Biochemist: What surface does this binder cover? The target is a DUF4348 domain-containing protein from Taibaiella, possibly a single domain of it, and the binder is a 64-residue minibinder.

Target: MQNTFSRSFRLDATTEKKFYFVPEQSKDALHYNVHINNDPELKKFVLTKGEGQWKIKEQQIKLPEWVYTLQPQFHEKIEESLDSRK

Starting binder: QSIRERKRIFRKIIRRLRRLAKKYASKSIADSVFSVLSLMEQLGVDSDELEEDLIEILNIIRQQ

Here is the predicted structure of the unmutated complex.
């Protein structure tokens, strides 16, 4: 069973944000509901795996570009979390 | 007020949230967990123990 985990990502020399990755198993696939800690706009997004990569699922609320820049790192941390279960 | 006193208050809140999560697997309890995590950061409470307890509550909610 996949567990919720957190990871911090540095945005610049003085700014670091913590993200909570909450797994959810649907009938079709595993996805992660992502919560950004202490976010005044309460940004949330979903990561799904398509073509071997964890990507932000299309949504109506526009996310800032820096979130999309972190997408490869989200992929790495999810894969690390799944591997450490063993 | 000290960081020690703030941690004690958060432990009481976490205990209540854990009890509620075991009785009710609701989205509002999960929202409360994230609110507490946010408040801990705002108040400078950096505790792996408290964070792990709050994450456990999220897992309890998922398993119900």

Structural biologist: Its second and third helices cover target strands carrying Ser6, Lys18, Tyr20 and His35, along with the target's N-terminal stretch and its loop at Asn37 and Asn38. Every structure and shift in binding here is a computed prediction, with nothing measured.

Biochemist: Each step starts from the best design so far, the parent sequence. What happens with F34A/L37M/E41R?

Structural biologist: On helix 2, Phe34 rests against target Tyr20 and His35, Leu37 touches the same tyrosine, and Glu41 hydrogen-bonds to target Asn37. Computed binding goes down sharply, and the changes are dropped. No reliable pose emerges. Losing the aromatic ring may matter, but the effects cannot be separated.

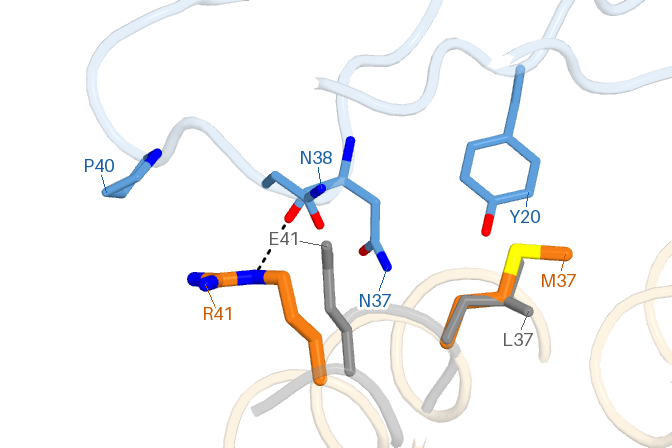
Binder changes E41R and L37M near target Tyr20, Asn37 and Asn38, with old side chains gray, new ones orange and target residues blue. In every panel, a dashed line is a polar contact in that particular model; some don't hold up in repeat predictions, and the text doesn't count them.

Biochemist: And E51K/R62V/Q63L, on helix 3?

Structural biologist: Glu51 forms a salt bridge with target Lys18 and hydrogen-bonds to target Ser6 and Tyr20. Arg62 bonds to the target backbone at Gln2 and Pro23, and Gln63 touches target Met1. This variant ranks far lower and cannot be placed with confidence. Plausibly, Lys51 repels target Lys18, while valine cannot replace arginine's hydrogen bonds.

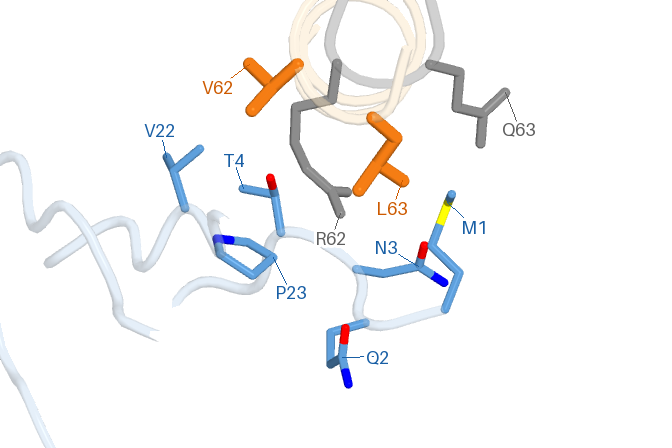
R62V and Q63L overlaid on the parent pose, near target Met1, Gln2 and Pro23.

Biochemist: What about I55L alone?

Structural biologist: Ile55 lies against target Thr4 and Tyr20. Computed binding stays about level, so the parent sequence stands. Leucine keeps those contacts and reaches target Phe5, while binder Lys27 comes near target Lys44. The like charges might offset the added packing.

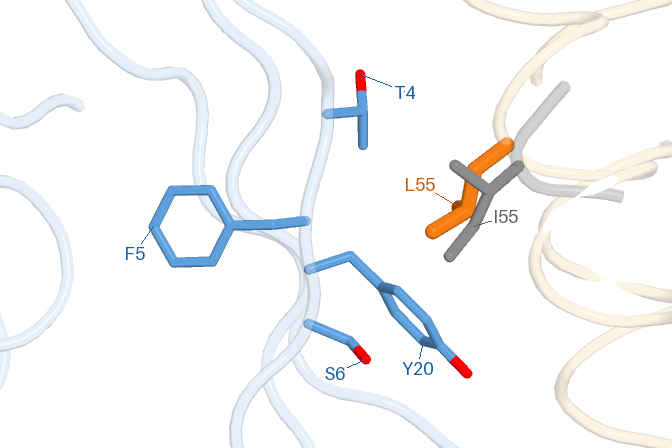
I55L among target Thr4, Phe5, Ser6 and Tyr20.

Biochemist: How does E41S/N59W fare?

Structural biologist: Glu41 bonds to target Asn37, and Asn59, on helix 3, hydrogen-bonds to both the backbone and side chain of target Thr4. The pair is predicted to weaken binding and is set aside. Ser41 keeps its bond and touches target Asn38, but Trp59 trades the Thr4 bonds for contact with target Met1. Binder Arg62 also shifts its packing from target Pro23 to Met1. I suspect the lost hydrogen bonds, though neither change is isolated.

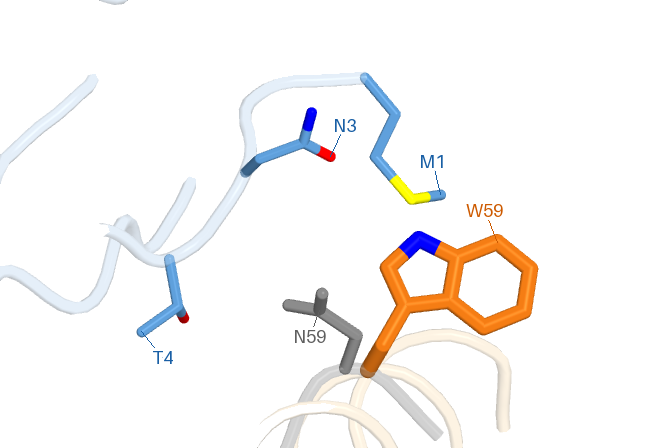
N59W beside target Met1, Asn3 and Thr4.

Biochemist: What does F34H/E51D/I55V do?

Structural biologist: All three original residues touch target Tyr20, with Glu51 also holding target Ser6 and Lys18. Computed binding goes down steeply, leaving no dependable pose. The changes look conservative, but a more polar ring and two shorter side chains may fit poorly around that tyrosine.

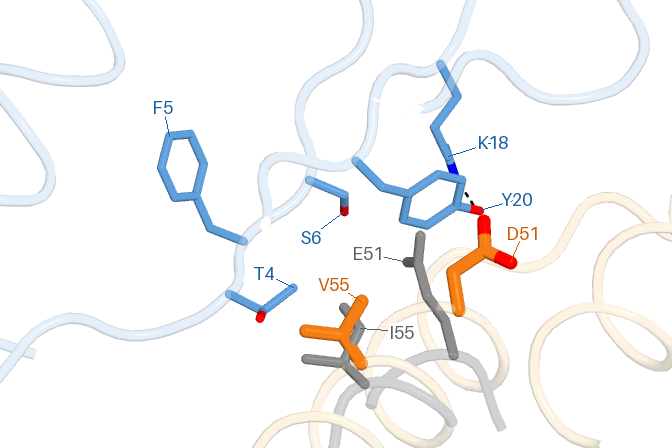
E51D and I55V with target Thr4, Ser6, Lys18 and Tyr20.

Biochemist: And D48E/N59D?

Structural biologist: Asp48, on helix 3, has no persistent target contact, while Asn59 bonds to target Thr4. This step is predicted to strengthen binding and becomes the parent sequence. Asp59 retains the bonds and now packs against target Asn3 and Thr4, and binder Arg62 gains contact with target Val22. Glu48 still has no steady partner, making position 59 the likelier contributor.

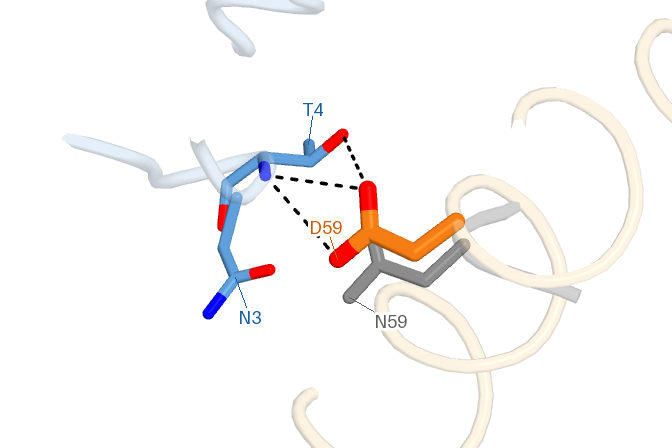
N59D next to target Asn3 and Thr4.

Biochemist: From there, what about L37Y/I55L/R62Q?

Structural biologist: Leu37 and Ile55 both contact target Tyr20, and Arg62 bonds to the target backbone at Gln2 and Pro23. The variant ranks much lower, with its placement uncertain. Since I55L alone is tolerated, suspicion falls on tyrosine's bulk at 37 or glutamine's shorter reach at 62.

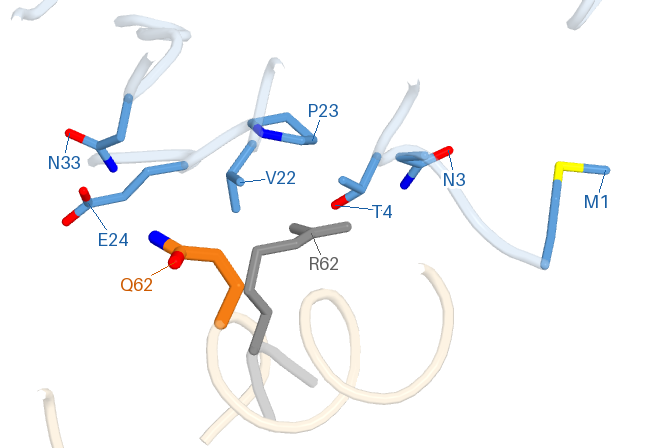
R62Q near target Met1, Val22 and Pro23.

Biochemist: What happens with L37A?

Structural biologist: Leu37 leans on target Tyr20. With alanine, computed binding goes up, and the change is kept. Ala37 still touches the tyrosine. Binder Ser38, Ile55 and Leu58 gain packing with target Asn38, Phe5 and Thr4, respectively, although binder Arg62 loses its bond to the backbone of target Pro23. A smaller side chain may let both helices settle closer.

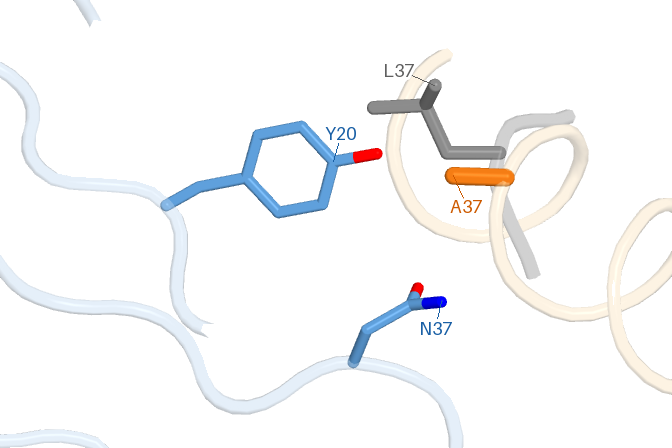
L37A beside target Tyr20 and Asn37.

Biochemist: And Q63N?

Structural biologist: Gln63, near the binder's C-terminus, now only grazes target Met1. The ranking is essentially unchanged, so glutamine stays. Asn63 makes no lasting contact, suggesting that this edge position contributes little.

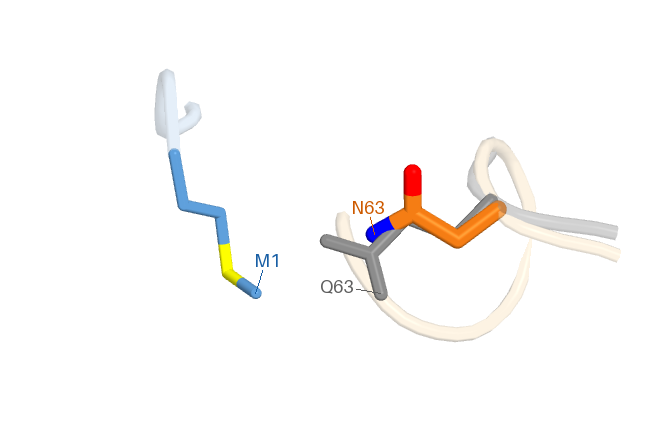
Q63N with target Met1.

Biochemist: What does F34M do?

Structural biologist: Phe34 sits against target Tyr20 and His35. Methionine is predicted to weaken binding greatly. It keeps both partners and adds target Asn37, while binder Ser38 and Leu58 gain contacts and binder Asp59 loses target Asn3. Those contacts don't explain so large a drop. Perhaps a flat, rigid ring fits these aromatic neighbours better than a flexible chain.

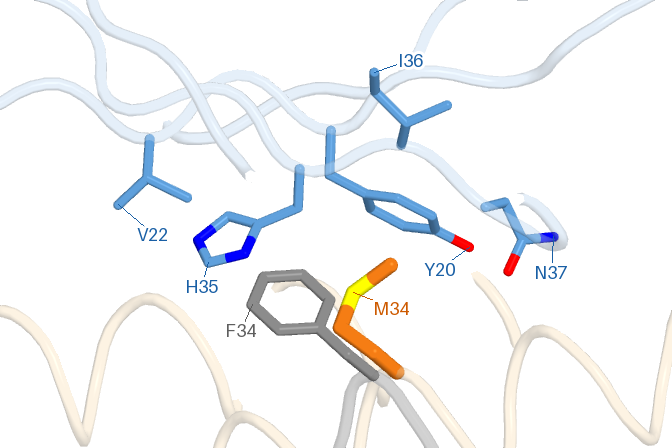
F34M among target Tyr20, His35 and Asn37.

Biochemist: How about F34K/E41Q/E51D?

Structural biologist: Phe34 covers that aromatic pair, Glu41 meets target Asn37 and Asn38, and Glu51 links target Ser6, Lys18 and Tyr20. Computed binding goes far down, without a trustworthy pose to inspect. Lysine probably suits the aromatic patch poorly, and aspartate may keep glutamate's charge yet fall short of its partners.

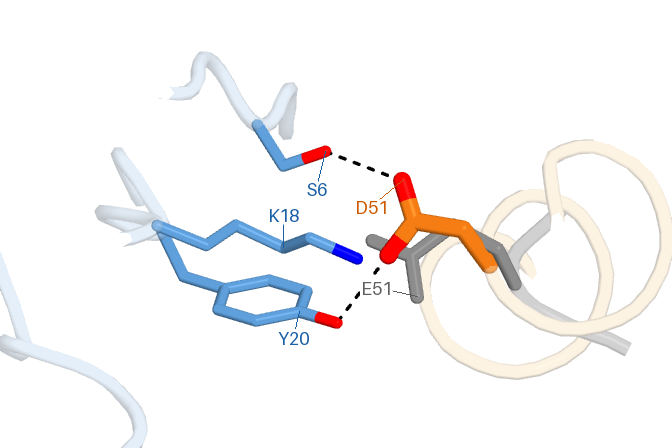
E51D near target Ser6, Lys18 and Tyr20.

Biochemist: What comes of I29T/I55L/Q63N?

Structural biologist: Ile29, on helix 2, has no stable target contact. Ile55 touches target Thr4, Phe5 and Tyr20, and Gln63 brushes target Met1. The combination ranks higher, and all three changes enter the parent sequence. Leu55 keeps the same partners, Asn63 rests on target Met1, and Thr29 remains without a steady contact. Binder Ser38 and Glu41 lose packing against target Asn38. These contacts offer no clear explanation, and since I55L and Q63N are each neutral in earlier backgrounds, no single change earns the credit.

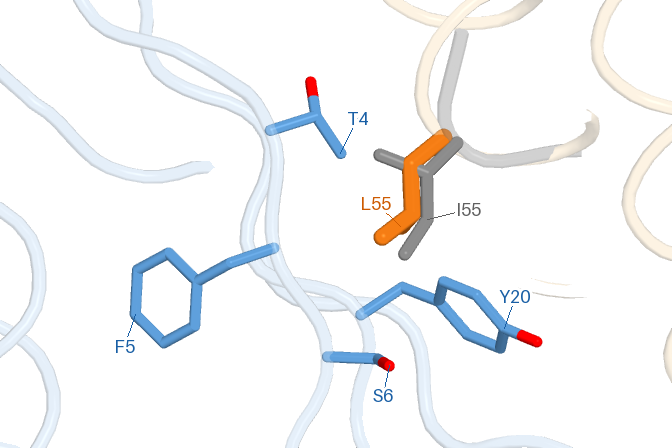
I55L with target Thr4, Phe5 and Tyr20.

Biochemist: And E41D/L58K?

Structural biologist: Glu41 hydrogen-bonds to target Asn37, and Leu58, on helix 3, lies against target Thr4. Together the changes are predicted to weaken binding severely, and the pose is unresolved. Burying a lysine's charge could be costly, or aspartate could present its acid group at an unsuitable angle.

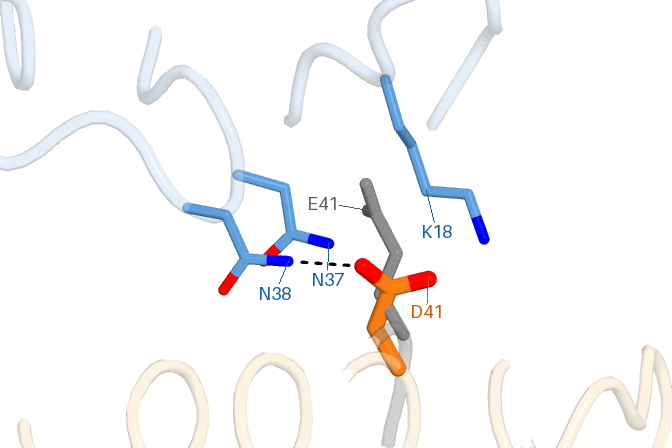
E41D near target Lys18, Asn37 and Asn38.

Biochemist: Where does E41M/E51A land?

Structural biologist: These glutamates supply the bond to target Asn37 and the network with target Ser6, Lys18 and Tyr20. The variant ranks far lower than the parent sequence and has no convincing pose. A likely reason is that neither nonpolar replacement can reproduce those polar interactions.

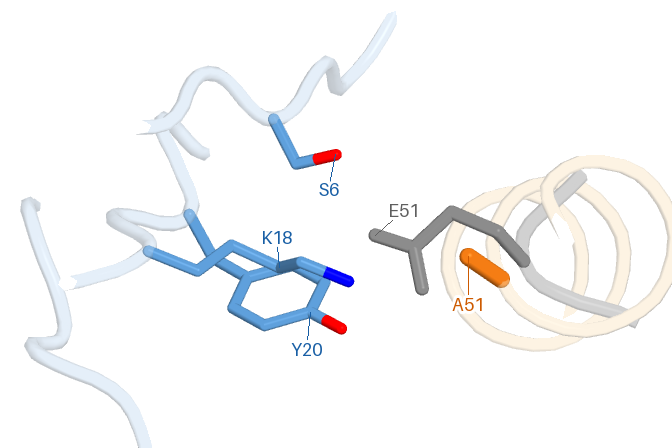
E51A overlaid on the parent pose, with target Ser6, Lys18 and Tyr20.

Biochemist: What about E41I/D59T?

Structural biologist: Glu41 bonds to target Asn37, while Asp59 touches target Asn3 and bonds to target Thr4. Computed binding goes down heavily, and the new contacts cannot be read reliably. Isoleucine's side chain cannot hydrogen-bond, and both replacements are beta-branched, which helices tend to disfavor. Either factor might contribute.

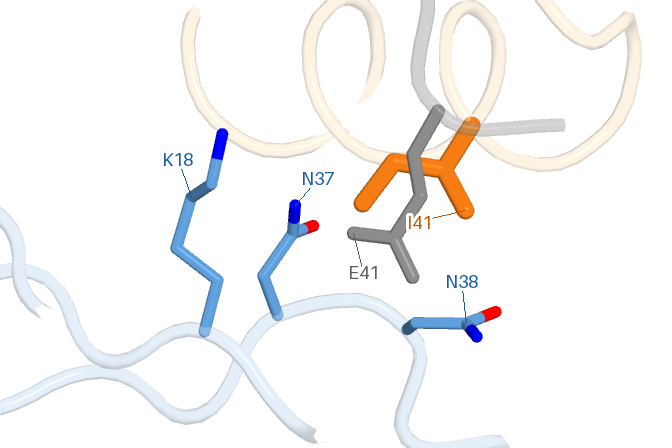
E41I beside target Lys18, Asn37 and Asn38.

Biochemist: And D59N?

Structural biologist: Asp59 packs against target Asn3 and Thr4 and hydrogen-bonds to the latter. Restoring asparagine is predicted to weaken binding, so aspartate stays. Asn59 keeps the hydrogen bonds but loses the packing. This isolates a preference for aspartate, perhaps because its charged group accepts those bonds more strongly and draws the segment closer.

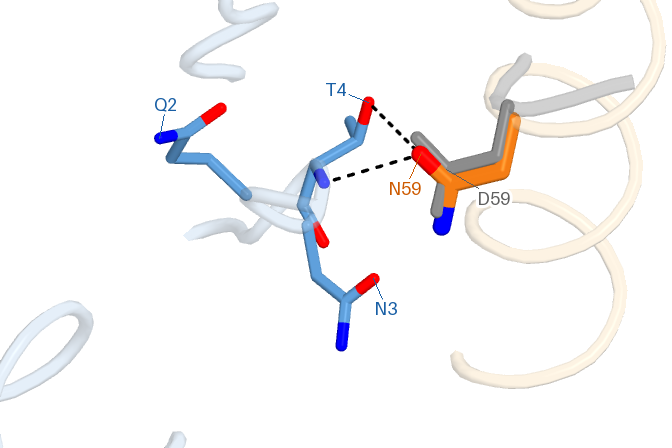
D59N near target Gln2, Asn3 and Thr4.

Biochemist: Which design is best overall?

Structural biologist: The one carrying I29T/L37A/D48E/I55L/N59D/Q63N. It ranks far higher than the start, and its interface is predicted with confidence.

Its sequence: QSIRERKRIFRKIIRRLRRLAKKYASKSTADSVFSVASLMEQLGVDSEELEEDLLEILDIIRNQ

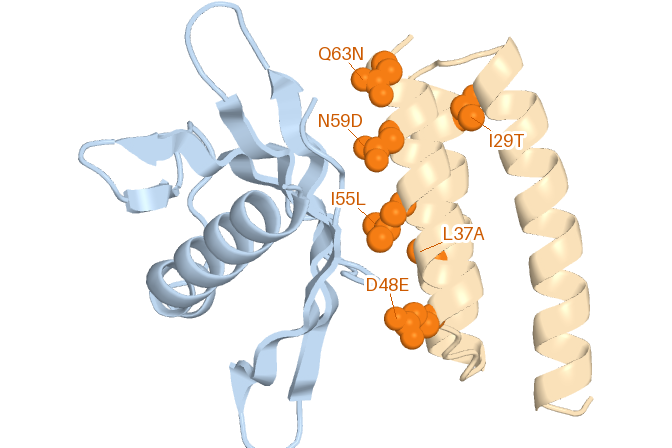
The whole final complex, with the target pale blue, the binder pale orange and side chains that differ from the start as orange spheres.

Biochemist: So what does this target want from a binder?

Structural biologist: The predictions favor close packing around target Tyr20, using phenylalanine at binder position 34, a small alanine at 37, and leucine or isoleucine at 55. Along the target's N-terminal stretch, they favor binder Asp59 bonding to target Thr4, with binder Leu58 packing alongside and Arg62 reaching the target backbone. Single changes support the choices at 34, 37 and 59.

They also favor keeping binder Glu51 for target Ser6, Lys18 and Tyr20, and polar binder residues Ser38, Glu41 and Gln42 facing the target's asparagine loop. That evidence is softer, because positions 41, 51, 58 and 62 change only in combinations, and 38 and 42 never change. Designs rank lower when they give up the phenyl ring at 34 or replace aspartate at 59, and so do combinations that shorten or remove the acid at 51, make 41 nonpolar, put lysine at 58 or lose arginine at 62.